How does a binder grip a helical surface where greasy side chains sit beside clusters of charge? Covering the former sheds water favorably, while burying the latter without a partner is costly. That is the problem posed by PhaE, a poly(3-hydroxyalkanoate) polymerase subunit from Rhodospirillales. All structures and outcomes here are computed, not measured.

Target sequence: MADVTLDVWQFVRLMVGMEETLSSHGGGRGSALKTLYDKWEDVWVDLDAKLVDLGKSDMDAFANLMMEQEVVLEDVSAGERALMVQELEKVLRQIKARLAKTDDPGDVEDLSFERDELTLVIRSLSKQKG

Starting nanobody: QVQLQESGGGLVQAGGSLRLSCAAAGRTFIIYLMGWFRQAPGKEREFVGTMIFGKARIYYADSVKGRFIISRDNAKNTVYLQMNSLKPEDTAVYYCAAVVYDPRDGKVEPYWGQGTQVTVSS

Here is the predicted structure of the unmutated complex.
Amino acid sequence: MADVTLDVWQFVRLMVGMEETLSSHGGGRGSALKTLYDKWEDVWVDLDAKLVDLGKSDMDAFANLMMEQEVVLEDVSAGERALMVQELEKVLRQIKARLAKTDDPGDVEDLSFERDELTLVIRSLSKQKG
Amino acid sequence: QVQLQESGGGLVQAGGSLRLSCAAAGRTFIIYLMGWFRQAPGKEREFVGTMIFGKARIYYADSVKGRFIISRDNAKNTVYLQMNSLKPEDTAVYYCAAVVYDPRDGKVEPYWGQGTQVTVSS
């Protein structure tokens, strides 16, 4: 068991990814993935409520929170990290598919950066021991 | 630089419907928020509705809840505002806004469109 620290972008990609998988009847991982999602649902709801409030009234403060906020996920097991990796690998495959279809130089640069960032976080999660 | 382009404004009769579009162009890496605000003559700009983190989190002002629907086309970085059961008090310039992460410099910044006029006649 170890703590995992994500920035807001990584956390959002993870949580949205799990939501998509759960809504599509995610095969044999449904109950274990749902349990993992529920473990962090309170953190997700609290972050979302904060961002909703700022998004209505103070978009500069919204932007600053997104830049500065870290999400610390406590007591993450090796099995839980494996599920996180599986979900992030799904996001990475989507980015690679978009990268393969675009000729726009700006898209290529942006998608290549996202691909590289996800690859690093997936490698980090895959190397940790619980 | 991100550029937001609103379209779809115009004149419509009370009770009618109209759909606004906001397309994000330029270096639009990660869009954390896209939303709609409006400003009537002589009044302060007010919140209409916002989509945070894509389709999963959509919020509306009480005055438009049940009548306005925000949706997104992920393939085009475009957000829509479907306005139904329009009332004369919905008359305003409607602005699109977005908060965008740029991974090249690590900054998250807000951007605003130039606005599109919606006029609801009684």
């Amino acid at each position: 068991m170890a703590d995992v620290t994500l920035d807001v972008w990584q956390f959002v990609r993870l949580m949205v990814g799990m939501e998509e998988t759960l809504s599509s009847h995610g095969g044999g991982r449904g109950s274990a993935l749902k349990t993992l999602y529920d473990k962090w649902e309170d953190v997700w709801v609290d972050l979302d409520a904060k961002l909703v409030d700022l998004g209505k009234s103070d978009m500069d403060a919204f932007a600053n929170l997104m830049m500065e906020q870290e999400v610390v996920l406590e007591d993450v097991s090796a099995g839980e990290r494996a599920l996180m990796v599986q979900e992030l690998e799904k996001v990475l495959r989507q980015i690679k598919a978009r990268l393969a279809k675009t000729d726009d130089p700006g898209d290529v640069e942006d998608l290549s950066f996202e691909r590289d960032e996800l690859t690093l976080v997936i490698r980090s999660l895959s190397k940790q021991k619980g | 630089q991100v550029q937001l382009q609103e379209s779809g404004g115009g004149l419509v009769q009370a009770g009618g419907s109209l759909r606004l579009s906001c397309a994000a162009a330029g270096r639009t890496f990660i869009i954390y928020l896209m939303g709609w605000f409006r400003q009537a003559p002589g009044k302060e700009r007010e919140f209409v509705g916002t989509m945070i983190f894509g389709k999963a989190r959509i919020y509306y002002a009480d005055s438009v809840k049940g009548r306005f629907i925000i949706s997104r086309d992920n393939a085009k970085n475009t957000v829509y505002l479907q306005m139904n059961s329009l009332k004369p008090e919905d008359t305003a310039v409607y602005y699109c806004a977005a908060v965008v992460y740029d991974p090249r410099d690590g900054k998250v910044e807000p951007y605003w469109g130039q606005g599109t006029q919606v006029t609801v006649s009684s």

Numbering runs sequentially along each chain. Every substitution is in the nanobody, and each mutant is built from and compared with the best design so far, called the reference.

## I30R

Q: Does I30R weaken predicted binding?

A: No, it strengthens it. In CDR1, Ile30 rests against the target's Trp9 and Glu114. Arginine still touches Trp9 and adds a salt bridge to target Glu117, plausibly because its long stem can line a ring while its tip reaches an acid. This mutant becomes the reference.

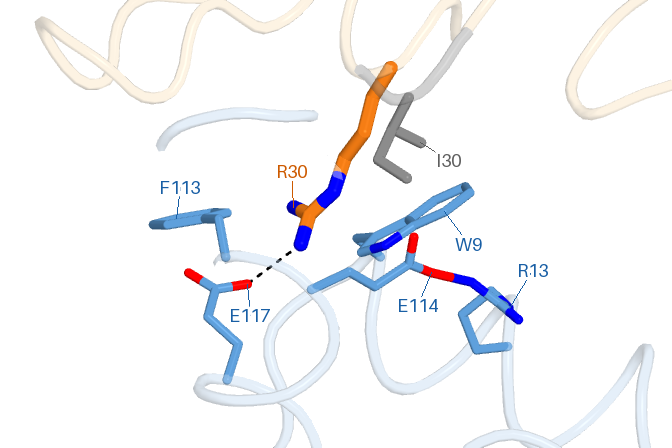
I30R near target Trp9 and Glu117, with the old side chain gray, the new one orange and target residues blue. Dashes in these pictures mark polar contacts in a single prediction; the text follows the consensus of the predictions, so the two can differ.

## R27H and Y32W

Q: R27H with Y32W: keep or toss?

A: Toss; predicted binding worsens. In CDR1, His27 trades arginine's salt bridges to target Glu109 and Asp110 for a hydrogen bond to Glu109. The bulkier Trp32 keeps tyrosine's partners, target Trp9, Phe62 and Met66. Either substitution could be responsible.

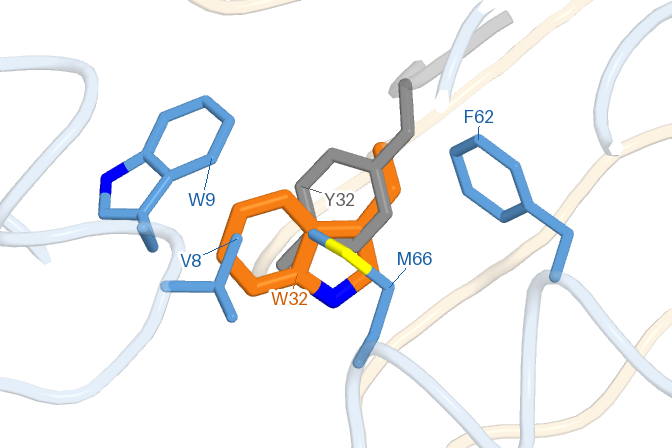
Y32W with target Trp9, Phe62 and Met66.

## Y32H and V99T

Q: Is Y32H with V99T an upgrade?

A: No, it is a large predicted downgrade, with no reliable placement on the target. Tyr32 and CDR3's Val99 both cover hydrophobic surface around target Phe62. More polar replacements may suit it poorly, though their effects cannot be separated.

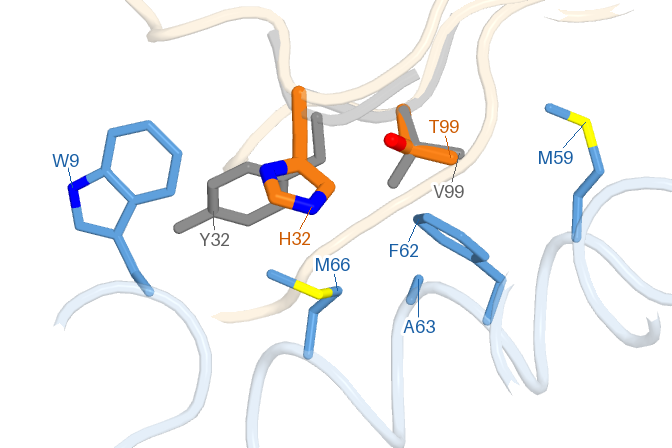
Y32H and V99T laid onto the earlier pose, with target Trp9, Met59, Phe62, Ala63 and Met66.

## R27P

Q: Could you say whether R27P is favorable?

A: It is about neutral for predicted binding. Proline gives up Arg27's salt bridges, and the nanobody's Phe29 leaves target Phe113. New hydrogen bonds, from nanobody Asn74 and Asn77 to target Arg98 and Asp107 respectively, may compensate. The reference stands.

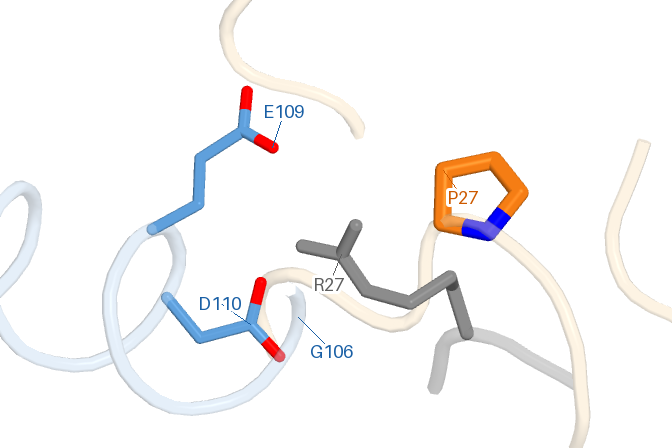
R27P with target Gly106, Glu109 and Asp110.

## L33R and Y59A

Q: Does the L33R, Y59A mutant gain or lose affinity?

A: It loses a great deal of predicted affinity, and its pose is uncertain. Arginine puts a charge where CDR1's Leu33 meets target Met59 and Phe62. Alanine removes the CDR2 tyrosine that hydrogen-bonds to target Asp48 and touches Val52. Either could hurt.

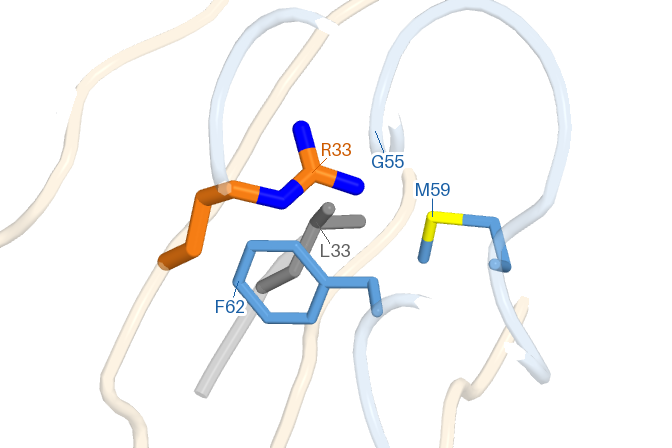
L33R with target Gly55, Met59 and Phe62.

## R30V

Q: How does R30V bind compared with the reference?

A: More weakly, in the prediction. Valine loses target Trp9 and the Glu117 salt bridge, only grazing Asp110 and Phe113. It seems too short, and has no charge to offer.

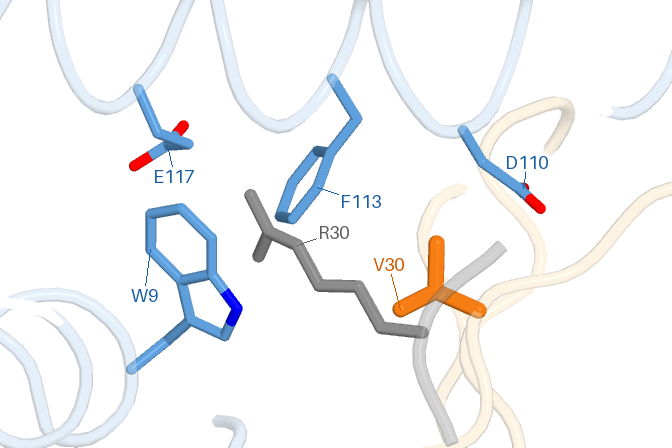
R30V with target Trp9, Asp110, Phe113 and Glu117.

## R27S

Q: Does R27S weaken binding?

A: No, predicted binding looks unaffected, and the reference stays. Serine makes no lasting contact, and neighboring Phe29 leaves target Asp110 and Phe113. As with proline, Arg27's salt bridges appear dispensable, perhaps because water competes for them.

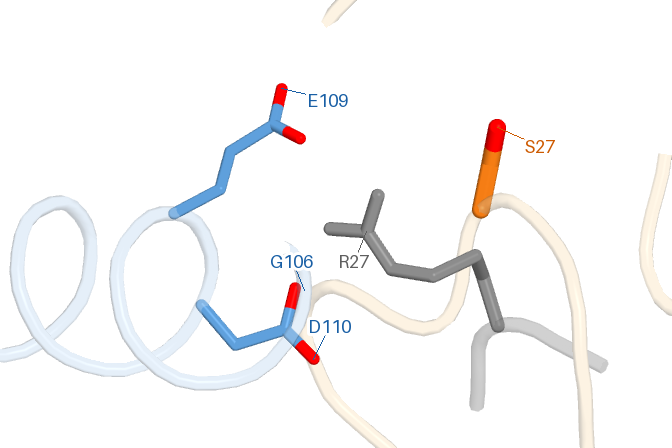
R27S with target Gly106, Glu109 and Asp110.

## V108I and P110N

Q: V108I with P110N: keep or toss?

A: Toss; modelled binding worsens. In CDR3, Ile108 adds target Met66 to valine's contacts with Ala63 and Met67. Asn110 stays against target Met59 and gains a hydrogen bond to Asp60. These gains do not explain the decline; losing proline's rigidity might.

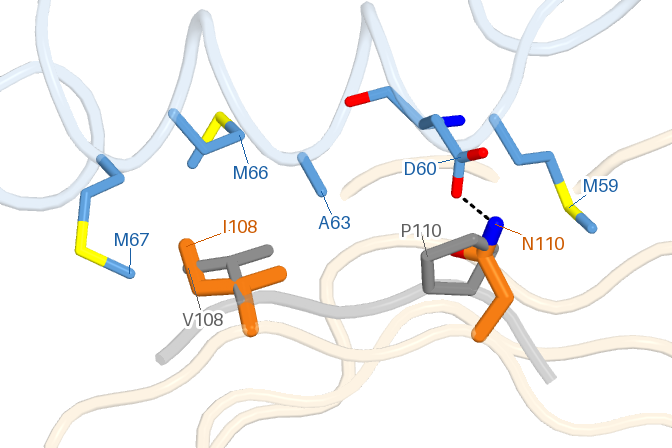
V108I and P110N with target Met59, Asp60, Ala63, Met66 and Met67.

## V108G

Q: Is V108G an upgrade?

A: No, it is a predicted downgrade. Glycine scarcely reaches target Ala63 and Met67, which valine covers, and may loosen the loop. Nanobody Tyr101 picks up target Met67 and nanobody Arg104 pairs with target Asp110, apparently without making up the difference.

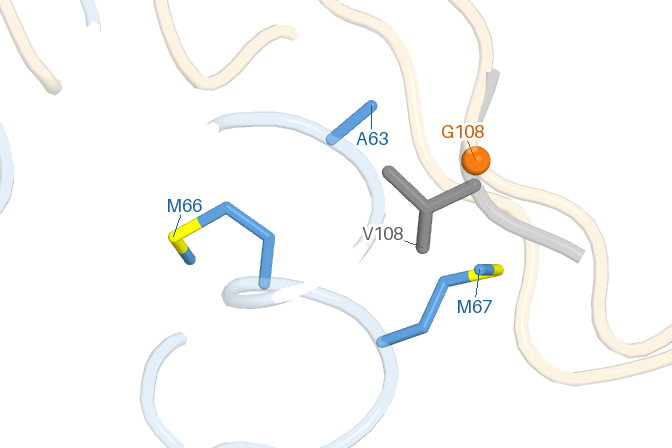
V108G with target Ala63, Met66 and Met67.

## P110E

Q: Might P110E be a favorable change?

A: No, it is predicted to be unfavorable. Glutamate still touches target Met59, but the nanobody shifts, separating its Arg30 from target Glu117 and its Leu33 from target Phe62, despite new backbone hydrogen bonds to target Asp107. Proline may help hold CDR3 in shape.

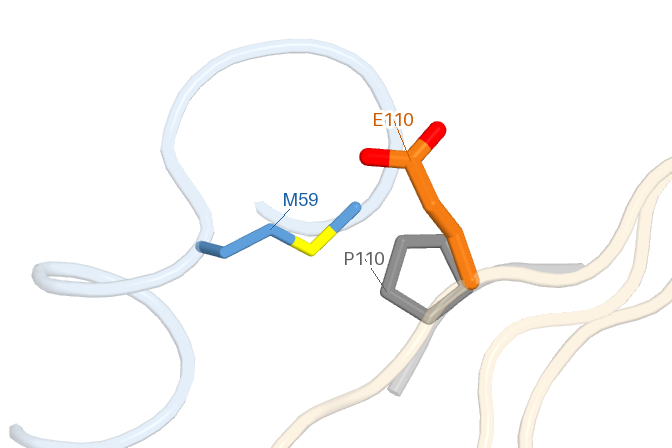
P110E with target Met59, the old binder laid onto the new pose.

## L33R

Q: Does L33R alone gain or lose affinity?

A: It loses predicted affinity heavily, leaving no trustworthy pose. This substitution is therefore damaging even without Y59A. Leucine fits against target Met59 and Phe62, where arginine would probably bury an unpaired charge.

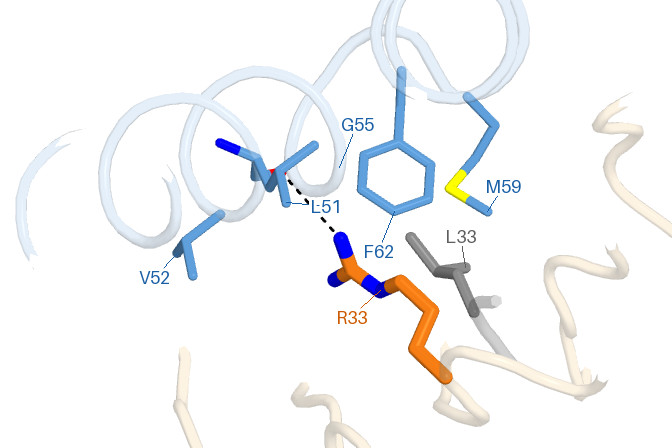
L33R with target Leu51, Val52, Gly55, Met59 and Phe62.

## R30W

Q: How does R30W bind compared with the reference?

A: It is predicted to bind far more weakly, and cannot be placed with confidence. Tryptophan cannot form a salt bridge with target Glu117, and its rigid rings may not fit beside Trp9.

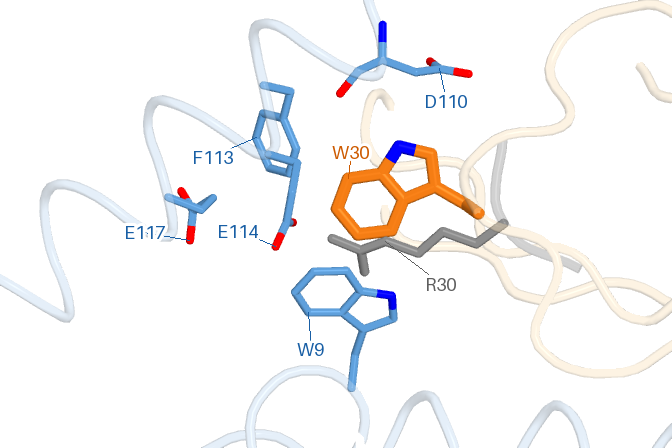
R30W with target Trp9, Asp110, Phe113, Glu114 and Glu117.

## Y32I

Q: Does Y32I weaken binding?

A: Yes, predicted binding falls sharply. Isoleucine touches the same target residues as tyrosine, Trp9, Phe62 and Met66, but nanobody Arg30 switches from target Glu117 to Glu114 and nanobody Ile52 leaves target Phe62. Tyrosine's particular shape seems to matter beyond simple hydrophobicity.

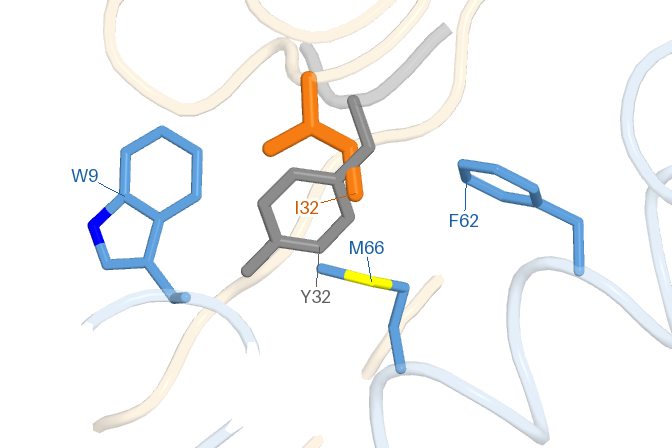
Y32I with target Trp9, Phe62 and Met66.

## P103Y

Q: P103Y: keep or toss?

A: Keep; predicted binding improves greatly. In CDR3, Pro103 touches only target Phe113. Tyrosine extends across Asp110, Phe113 and Glu114, hydrogen-bonding to the last. A ring with a hydroxyl plausibly suits this aromatic patch flanked by acids, even though nanobody Phe29 loses contact there and nanobody Tyr59 loses its hydrogen bond to target Asp48. This is the new reference.

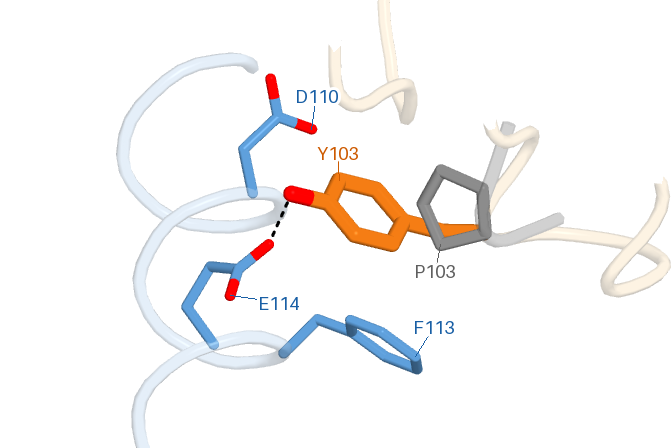
P103Y with target Asp110, Phe113 and Glu114.

## K55T

Q: Is K55T an upgrade?

A: No, it is a sideways move in predicted binding. CDR2's Lys55 has no stable partner in the reference. Threonine meets target Trp44, but nanobody Phe53 leaves target Trp9 and Val12, so gains and losses may cancel. Lysine stays.

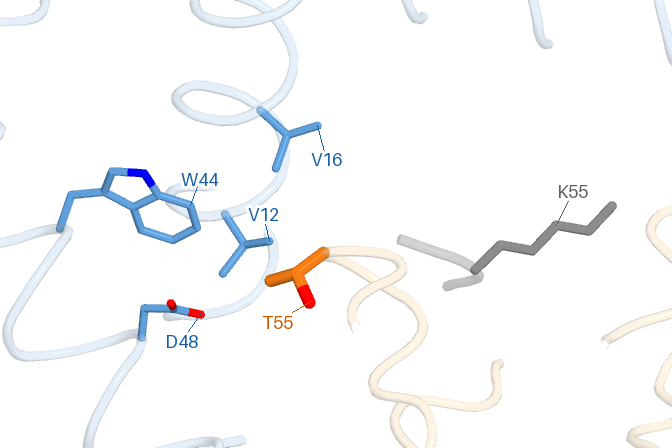
K55T with target Val12, Val16, Trp44 and Asp48, the old binder laid onto the new pose.

## G54M and V108T

Q: Would you call G54M with V108T favorable?

A: Yes, the prediction is favorable. In CDR2, Gly54 makes no consistent contact, whereas methionine reaches target Trp9, Leu51 and Met66. Thr108 keeps target Ala63 but loses Met67. The added hydrophobic packing is an appealing explanation, though neither substitution is tested alone. Both enter the reference.

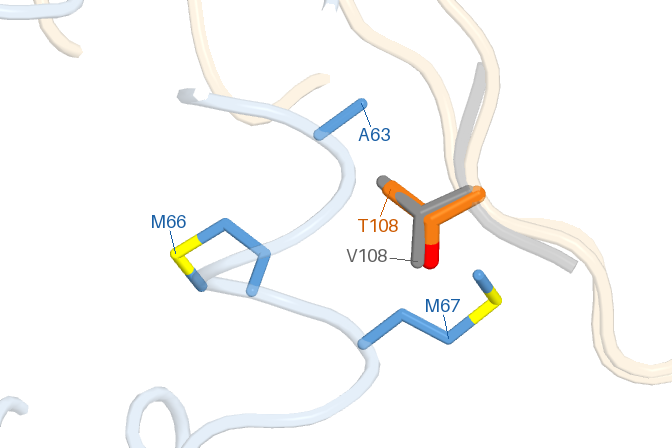
V108T with target Ala63, Met66 and Met67.

## R30K

Q: Does R30K gain or lose affinity?

A: It loses predicted affinity. Lysine keeps the charge but misses target Glu117 and only brushes Trp9, while nanobody Tyr32 slips off target Phe62. Arginine's longer reach and flat tip seem to matter, even with the target's positive Arg13 nearby.

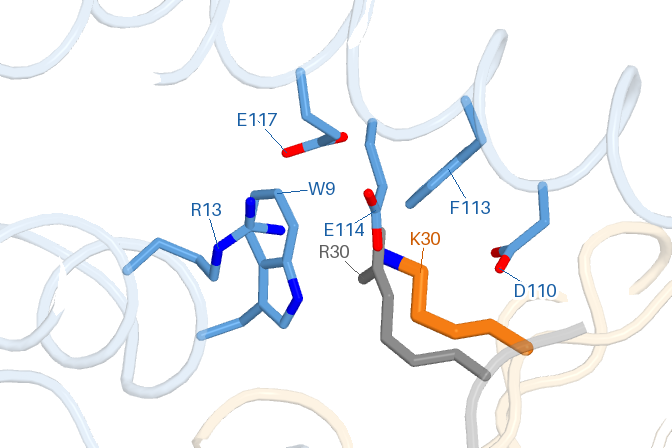
R30K with target Trp9, Arg13, Asp110, Phe113, Glu114 and Glu117.

## What this target wants

The best design carries I30R, G54M, P103Y and V108T. Its interface is modelled with confidence, and it is predicted to bind far better than the start.

Final nanobody: QVQLQESGGGLVQAGGSLRLSCAAAGRTFRIYLMGWFRQAPGKEREFVGTMIFMKARIYYADSVKGRFIISRDNAKNTVYLQMNSLKPEDTAVYYCAAVVYDYRDGKTEPYWGQGTQVTVSS

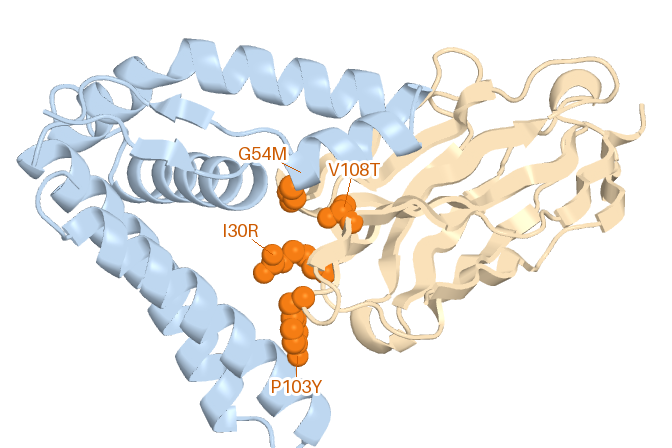
The final complex, with the target pale blue, the nanobody pale orange and side chains that differ from the start as orange spheres.

The predictions favor close-fitting cover for the target's hydrophobic center: Trp9, Met59, Phe62 and Met66. On the nanobody, that means tyrosine at 32, leucine at 33 and proline at 110, supported by Val99 and probably Met54. Position 108 appears to need a small side chain against target Ala63.

At the acidic edge, they favor nanobody Arg30 spanning target Trp9 and Glu117, and nanobody Tyr103 against target Phe113, with its hydrogen bond going to Asp110 in the final model. Positions 27 and 55 look more forgiving.

They disfavor arginine at 33, isoleucine at 32, glycine at 108, glutamate at 110, and valine, tryptophan or lysine in place of Arg30. Matching a residue's charge or greasiness without its shape is often not enough to preserve predicted binding.